# Nanobody design against a Crp/Fnr family regulator

The target was a Crp/Fnr family transcriptional regulator from Chloroflexota.

Target sequence: MGSPPSTRAGLNHANRRPSKRLKTFDFLRGLDDATLARLADSATWKVFAPNAVVFWEGDVESNLCYLQYGLLKVLKASPDGREQVLRFIGAGEIFNAIGVLAKKPNPATAMALEESGIWLIPRHALEEIVRTHPHTAMQIIENMADKIISLVALAVDLSLKTVEARFAKLLDYRSCKEE

Starting nanobody, numbered sequentially rather than by an antibody scheme: QVQLVESGGGSVQAGGSLRLSCAASGNIPDKYIMGWFRQAPGKEREGVAALYSGNGMAYYADSVKGRFTVSLDNAKNTVYLQMNSLKPEDTALYYCAANTQQRGLSLFAEDFYDYWGQGTQVTVSA

Folding the sequences together gives this model.
């Protein structure tokens, strides 16, 4: 595991600054520094190298994840390495809401595309923040709604491509037969 | 460092069964991927099955689906390959391999794996 972000050797700015950085991101806005510090004390910091798997399809993970820096892709893959990318996760975004809120296996794999620093926020810390700062719950709900919209768009694209591919194969088949 | 030792190979007639074992020792992380590969005479080594230790999900090459089952004994850090309904074309040197860094997703690619066993021979006669 790498350390949190650092500007120089010997300094761990992520440990000293997590509350300030968390404060500047969408779902954590409006929290005071003491609350952010308690959140950081409950959370686990992990750094993932490029191509590292953050979680696998089928994993049951009890942490809400917050991407402090880096870039992830969310995908389903066949064992031969073919990938269907479902979405990307950028700095400042939360993810794994399904795993932490529904306690269900992850439906897809998350992989780092570049070095990525991630806070893992346990369910109990999330419950405390939502109880004491209910606006954070609305921010999480809004984030999930945006993700649903993106999944609908992807599903439409895949359905249209499937129909077009099936139609193209039928036309090719008819051409070969008429020779 | 991780060391992998395969066992359980042997000779069997077509239709028979064998169970291969891959015992892992050394600095084994809590989560890893164990793969099974095979190399038939005169052919390239190919991926056969893989298992992710974190949730037990298993993956199979099309040629062995429904006949082979991979499983894990966490207490022993041992991965098994149960091979049923064996065919002469299953004759090969079988290797286990481990990815302990969880980087990449190409489970049947050789360069995905950091550690390799020395192999155990499986021979299936007609």
């Amino acid at each position: 595991m790498g350390s949190p972000p650092s500007t120089r050797a010997g300094l761990n700015h992520a440990n000293r600054r997590p509350s300030k950085r968390l404060k500047t991101f969408d779902f954590l806005r409006g929290l005071d520094d003491a609350t952010l510090a308690r959140l950081a004390d409950s959370a686990t910091w992990k750094v993932f190298a490029p191509n590292a798997v953050v979680f696998w399809e089928g994993d049951v993970e009890s942490n809400l994840c917050y991407l402090q820096y880096g870039l992830l892709k969310v995908l389903k893959a066949s064992p031969d390495g073919r990938e269907q990318v479902l979405r990307f996760i950028g700095a400042g975004e939360i993810f794994n809401a399904i795993g932490v809120l529904a306690k269900k296996p992850n439906p897809a794999t998350a992989m780092a595309l570049e070095e990525s620093g991630i806070w893992l926020i346990p369910r109990h810390a999330l419950e405390e923040i939502v109880r004491t700062h209910p606006h954070t719950a609305m921010q999480i709900i809004e984030n999930m709604a945006d993700k649903i919209i993106s999944l609908v768009a992807l599903a439409v694209d895949l359905s249209l491509k499937t129909v077009e591919a099936r139609f193209a194969k039928l036309l090719d088949y008819r051409s070969c037969k008429e020779e | 460092q991780v060391q992998l030792v395969e066992s359980g190979g042997g000779s069997v007639q077509a239709g028979g069964s064998l169970r291969l074992s891959c015992a892992a020792s050394g600095n084994i992380p809590d989560k890893y991927i164990m793969g099974w590969f095979r190399q038939a005479p005169g052919k390239e080594r190919e991926g056969v099955a893989a298992l992710y230790s974190g949730n037990g999900m298993a993956y199979y090459a099309d040629s062995v689906k429904g006949r082979f089952t991979v499983s894990l004994d966490n207490a022993k850090n041992t991965v098994y390959l149960q091979m049923n309904s064996l065919k002469p074309e299953d004759t090969a040197l079988y290797y286990c391999a481990a990815n302990t860094q969880q980087r990449g997703l190409s489970l049947f690619a050789e360069d995905f794996y950091d550690y390799w066993g020395q192999g155990t021979q499986v021979t299936v006669s007609a």

All structures and outcomes here were predicted by a model, and none has been tested experimentally.

## CDR2 and CDR1

The first design carried Tyr59Arg in the nanobody's CDR2, which was predicted to be neutral. The tyrosine had rested against target Pro79, while the arginine could not be placed reliably, so the contacts did not explain the tolerance. The starting sequence remained the best design so far.

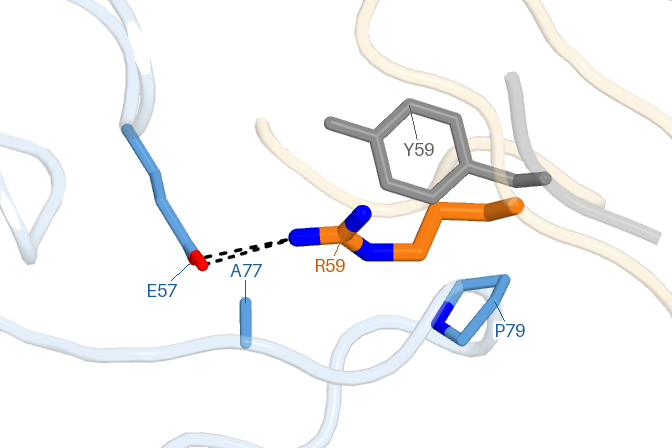
Tyr59Arg, with the old side chain in gray, the new one in orange, and target Glu57, Ala77 and Pro79 in blue. The close-ups each come from a single predicted structure, whose polar contacts are dashed; the text goes by what most predictions agree on, which may be fewer bonds.

The calculation disfavored Asn55Arg, also in CDR2, and it was dropped. The asparagine had lain against target Gly58 and hydrogen-bonded to Asp59 and the backbone of Glu57. Arginine might seem suited to this acidic loop, but the model found no dependable arrangement for it. A short polar side chain probably fitted better than a long charged one.

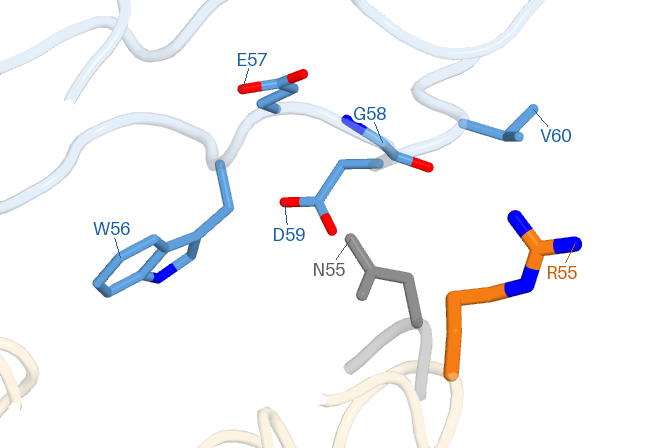
Asn55Arg laid onto the earlier design's pose, beside target residues Trp56 to Val60.

Ile33Pro, in CDR1, was predicted to boost binding and gave the new best design so far. Both side chains packed against target Trp56. Elsewhere, nanobody Leu105 gained contact with target Glu83, and nanobody Asn55 lost its hydrogen bond to target Asp59. Proline may have stiffened the backbone while still offering Trp56 a nonpolar surface, though the contacts alone did not account for the gain.

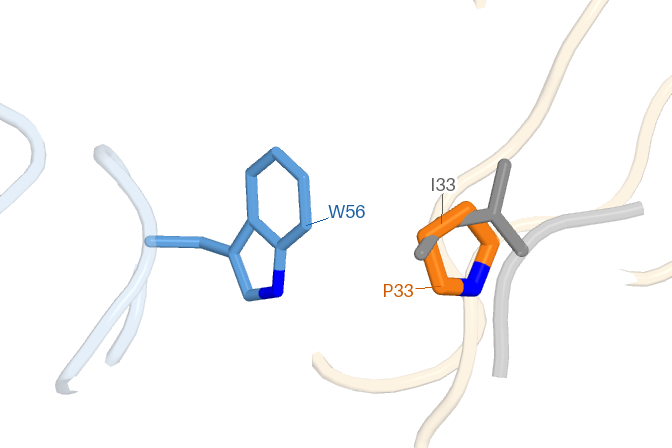
Ile33Pro next to target Trp56.

## CDR3 and CDR2 along the target's loops

With Gly104His in CDR3, the nanobody was much less likely to bind, by the model, so glycine stayed. It had formed a backbone-to-backbone hydrogen bond with target Asn51, whereas the histidine's placement was uncertain. Such a close approach of two backbones may have left no room for a ring.

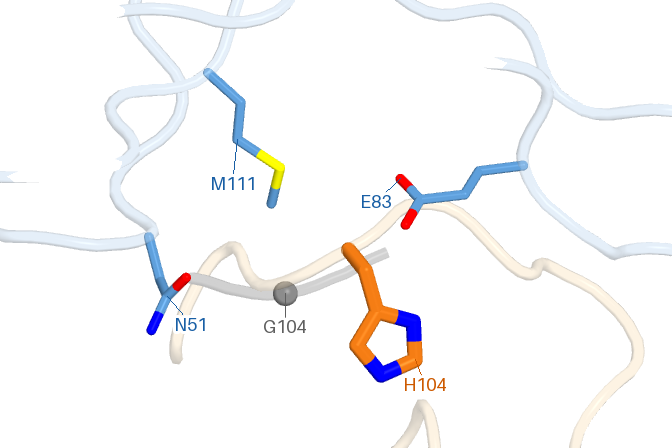
Gly104His with target Asn51, Glu83 and Met111.

Leu107Met, further along CDR3, was favored by the calculation and joined Ile33Pro in the best design so far. Methionine preserved leucine's packing and backbone hydrogen bond with target Pro79 and also reached target Trp56, which nanobody Leu105 no longer contacted. Its flexible, unbranched chain seemed able to bridge the two nonpolar rings.

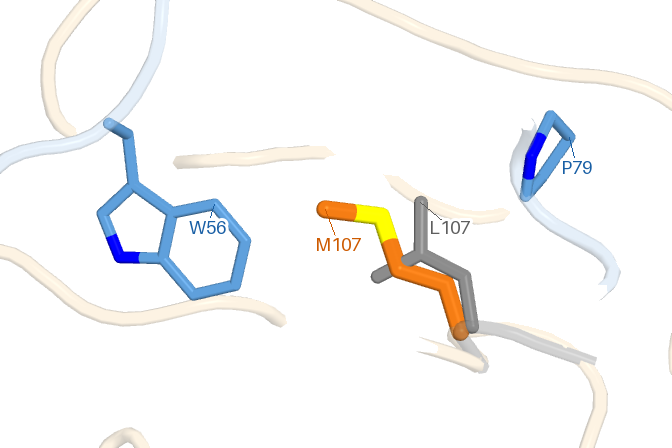
Leu107Met with target Trp56 and Pro79.

The CDR3 mutation Arg103Ser was predicted to be strongly deleterious and was discarded. Arginine had hydrogen-bonded to the backbone of target Pro50 and lain along Asn51 and Ala52. The model gave no trustworthy geometry for serine, which was probably too short to do both jobs.

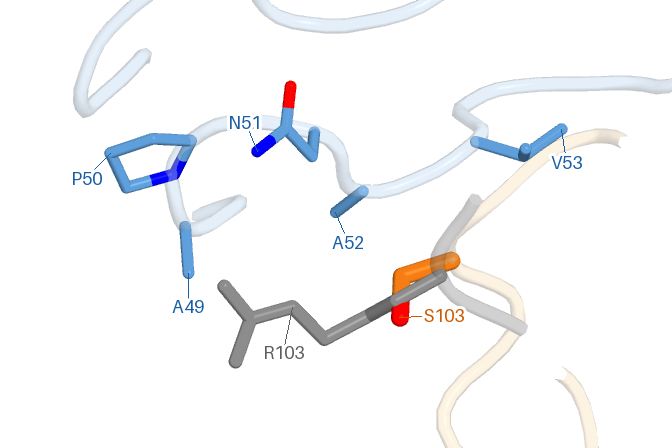
Arg103Ser beside target residues Ala49 to Val53.

Back in CDR2, Gly54Lys was predicted to diminish binding sharply and was not kept. Like the glycine, the lysine only grazed target Asp59, forming no salt bridge despite its opposite charge. Meanwhile, nanobody Arg103 lost its hydrogen bond to target Pro50 and its packing on Asn51. The cost therefore appeared to be indirect, perhaps a shift in how the nanobody sat.

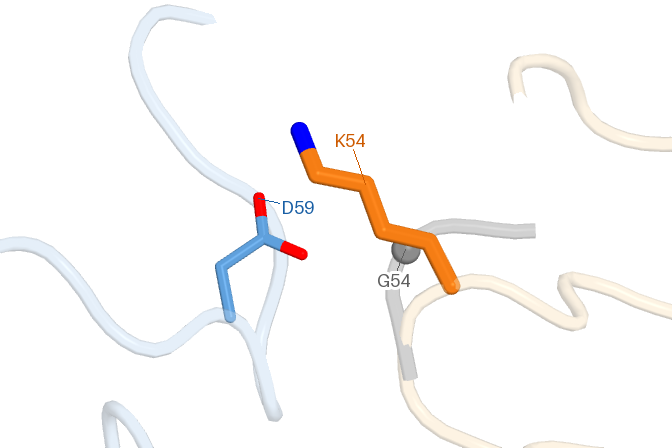
Gly54Lys near target Asp59.

Ser106Phe, in CDR3, was predicted to be beneficial and was carried forward with Ile33Pro and Leu107Met. Serine had only brushed target Pro79, Asp80 and Gly81, whereas phenylalanine packed against Ala77, Gly81 and Glu83. The ring likely covered surface that serine had left unused. Nanobody Phe108 also gained contact with target Asp80. At target Asp59, nanobody Asn55 recovered its hydrogen bond, while nanobody Tyr52 lost both its hydrogen bond and its packing.

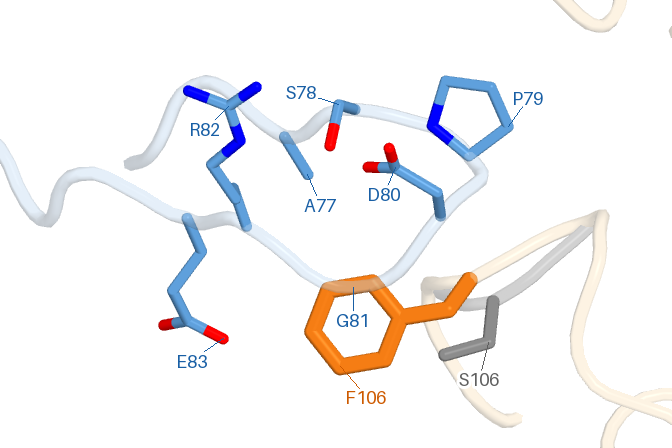
Ser106Phe with the target segment from Ala77 to Glu83.

The next design, with Gly104Met in CDR3, was heavily disfavored relative to the best design so far and was set aside. Methionine could not be positioned with confidence where glycine had bonded to the backbone of target Asn51. Since a flexible chain fared poorly just as histidine's ring had, the position probably needed glycine's small size or its backbone freedom.

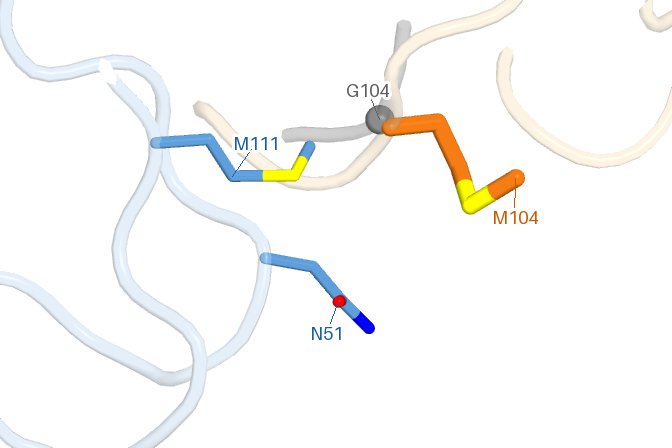
Gly104Met laid onto the earlier design's pose, with target Asn51 and Met111.

Tyr52Ile, in CDR2, left predicted binding about the same and was not adopted. Isoleucine packed against target Trp56 as tyrosine had, suggesting that an aromatic ring was not essential here. Nanobody Lys31 gained packing and a salt bridge with target Asp59, while nanobody Phe108 lost contact with target Asp80. These changes may have offset each other.

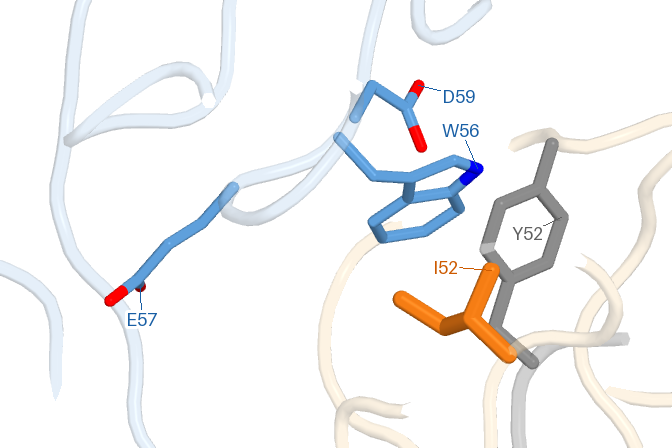
Tyr52Ile with target Trp56, Glu57 and Asp59.

## CDR3 around target Trp56 and Pro79

Phe112Tyr made the nanobody far less likely to bind, by the model, and phenylalanine was retained. Its ring had packed against target Trp56, which the tyrosine scarcely reached. Nanobody Leu105 regained contact with that tryptophan, but nanobody Asn55 lost its hydrogen bond to target Asp59, and nanobody Phe106 came away from target Glu83. The added hydroxyl may have been hard to accommodate in a snug nonpolar site.

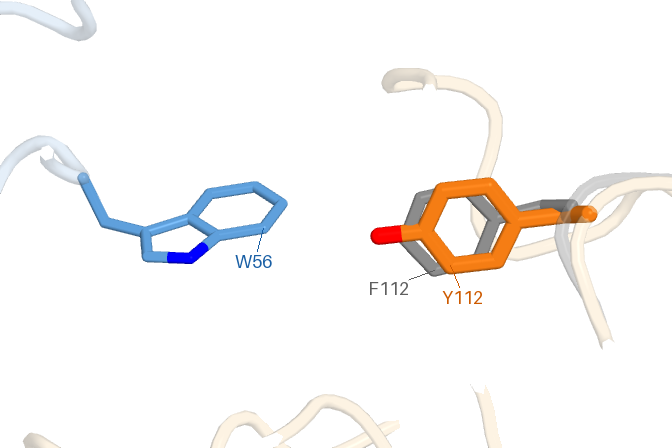
Phe112Tyr next to target Trp56.

The calculation strongly disfavored Phe108Val, which was dropped. Phenylalanine had contacted target Pro79 and Asp80 and made a backbone hydrogen bond to Pro79, and valine kept only the Pro79 packing. Nanobody Met107 also lost its backbone bond to that proline, and nanobody Phe106 lost contact with target Glu83, although nanobody Tyr52 regained packing on target Asp59. The smaller, beta-branched residue probably disturbed the backbone pairing with this target loop.

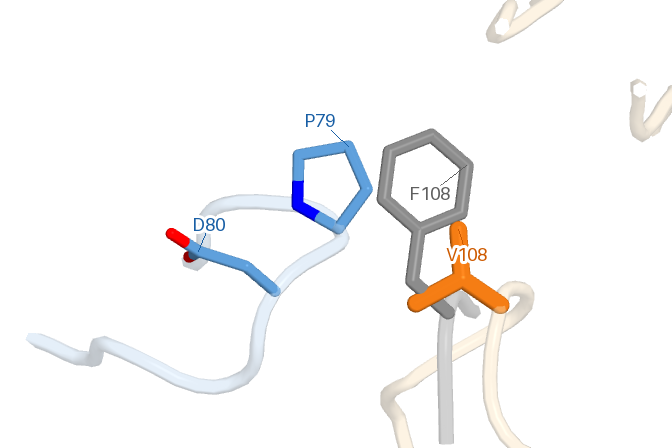
Phe108Val with target Pro79 and Asp80.

Met107Lys was predicted to be highly deleterious, leaving the best design so far unchanged. Methionine had packed against target Trp56 and bonded to the backbone of Pro79, but the lysine's contacts could not be determined. The two side chains are similar in length, so the likely problem was a charge in a nonpolar site.

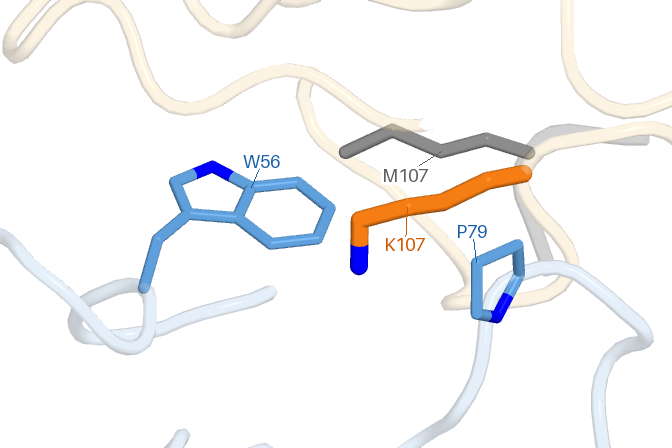
Met107Lys with target Trp56 and Pro79.

At the same position, Met107Gln was predicted to diminish binding greatly and was also discarded. The model offered no firm placement for glutamine to compare with methionine's contacts at target Trp56 and Pro79. Because glutamine is uncharged, the two substitutions together pointed to polarity in general, beyond charge alone, as the liability.

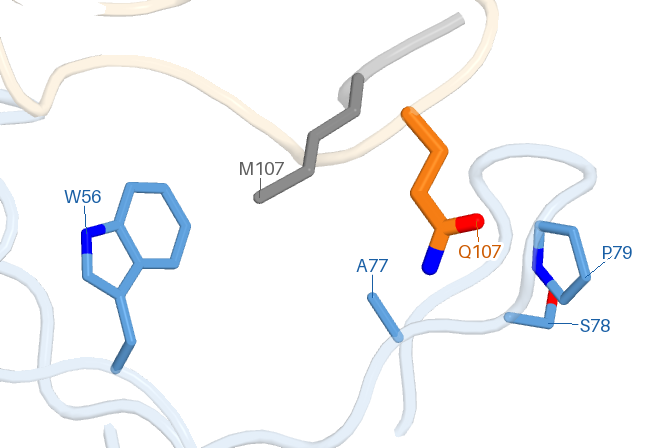
Met107Gln with target Trp56, Ala77, Ser78 and Pro79.

Leu105Val came out neutral in the calculation, and leucine stayed. Leucine had packed against target Leu75 and Met111, while valine kept Leu75 and traded Met111 for Trp56 and Ala77. Nanobody Phe108 lost contact with target Asp80. This hydrophobic patch seemed broad enough to accept either aliphatic side chain.

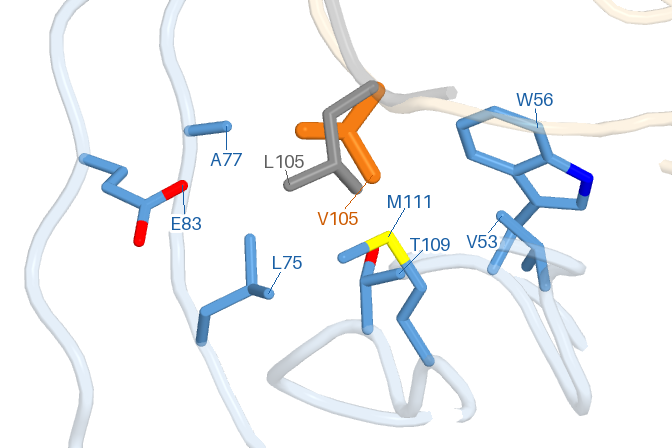
Leu105Val among target residues including Trp56, Leu75, Ala77 and Met111.

## The whole interface

The best design overall combined Ile33Pro, Ser106Phe and Leu107Met. By the model, it was far more likely to bind than the starting nanobody, and its interface was predicted with confidence.

Final sequence: QVQLVESGGGSVQAGGSLRLSCAASGNIPDKYPMGWFRQAPGKEREGVAALYSGNGMAYYADSVKGRFTVSLDNAKNTVYLQMNSLKPEDTALYYCAANTQQRGLFMFAEDFYDYWGQGTQVTVSA

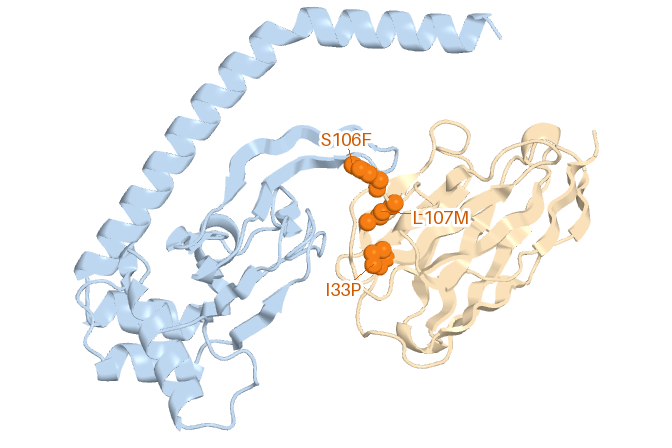
The final complex, with the target in pale blue, the nanobody in pale orange, and side chains that differ from the start as orange spheres.

CDR3 carried most of the modelled interface. Along target Pro50 to Val53, the predictions favored the long Arg103 and the minimal Gly104 in the nanobody. Their neighbor Gln102, never mutated, hydrogen-bonded to target Trp56 and the backbone of Val53. Around the target's Pro79 loop, large nonpolar side chains were favored: Phe106, Met107 and Phe108, the latter two also pairing with the target backbone. Nanobody position 105 accepted leucine or valine.

Around target Trp56, the predictions favored a nonpolar lining of nanobody Pro33, Met107 and Phe112, with tyrosine or isoleucine at position 52. At the target's acidic Glu57 to Asp59 loop, they favored the nanobody's short, hydrogen-bonding Asn55.

By the same predictions, a binder should avoid bulky residues at 104, shortening 103 or 108, polar side chains at 107, and an added hydroxyl at 112. It should also avoid long positive side chains at 54 and 55, which were disfavored even with acidic target residues close by.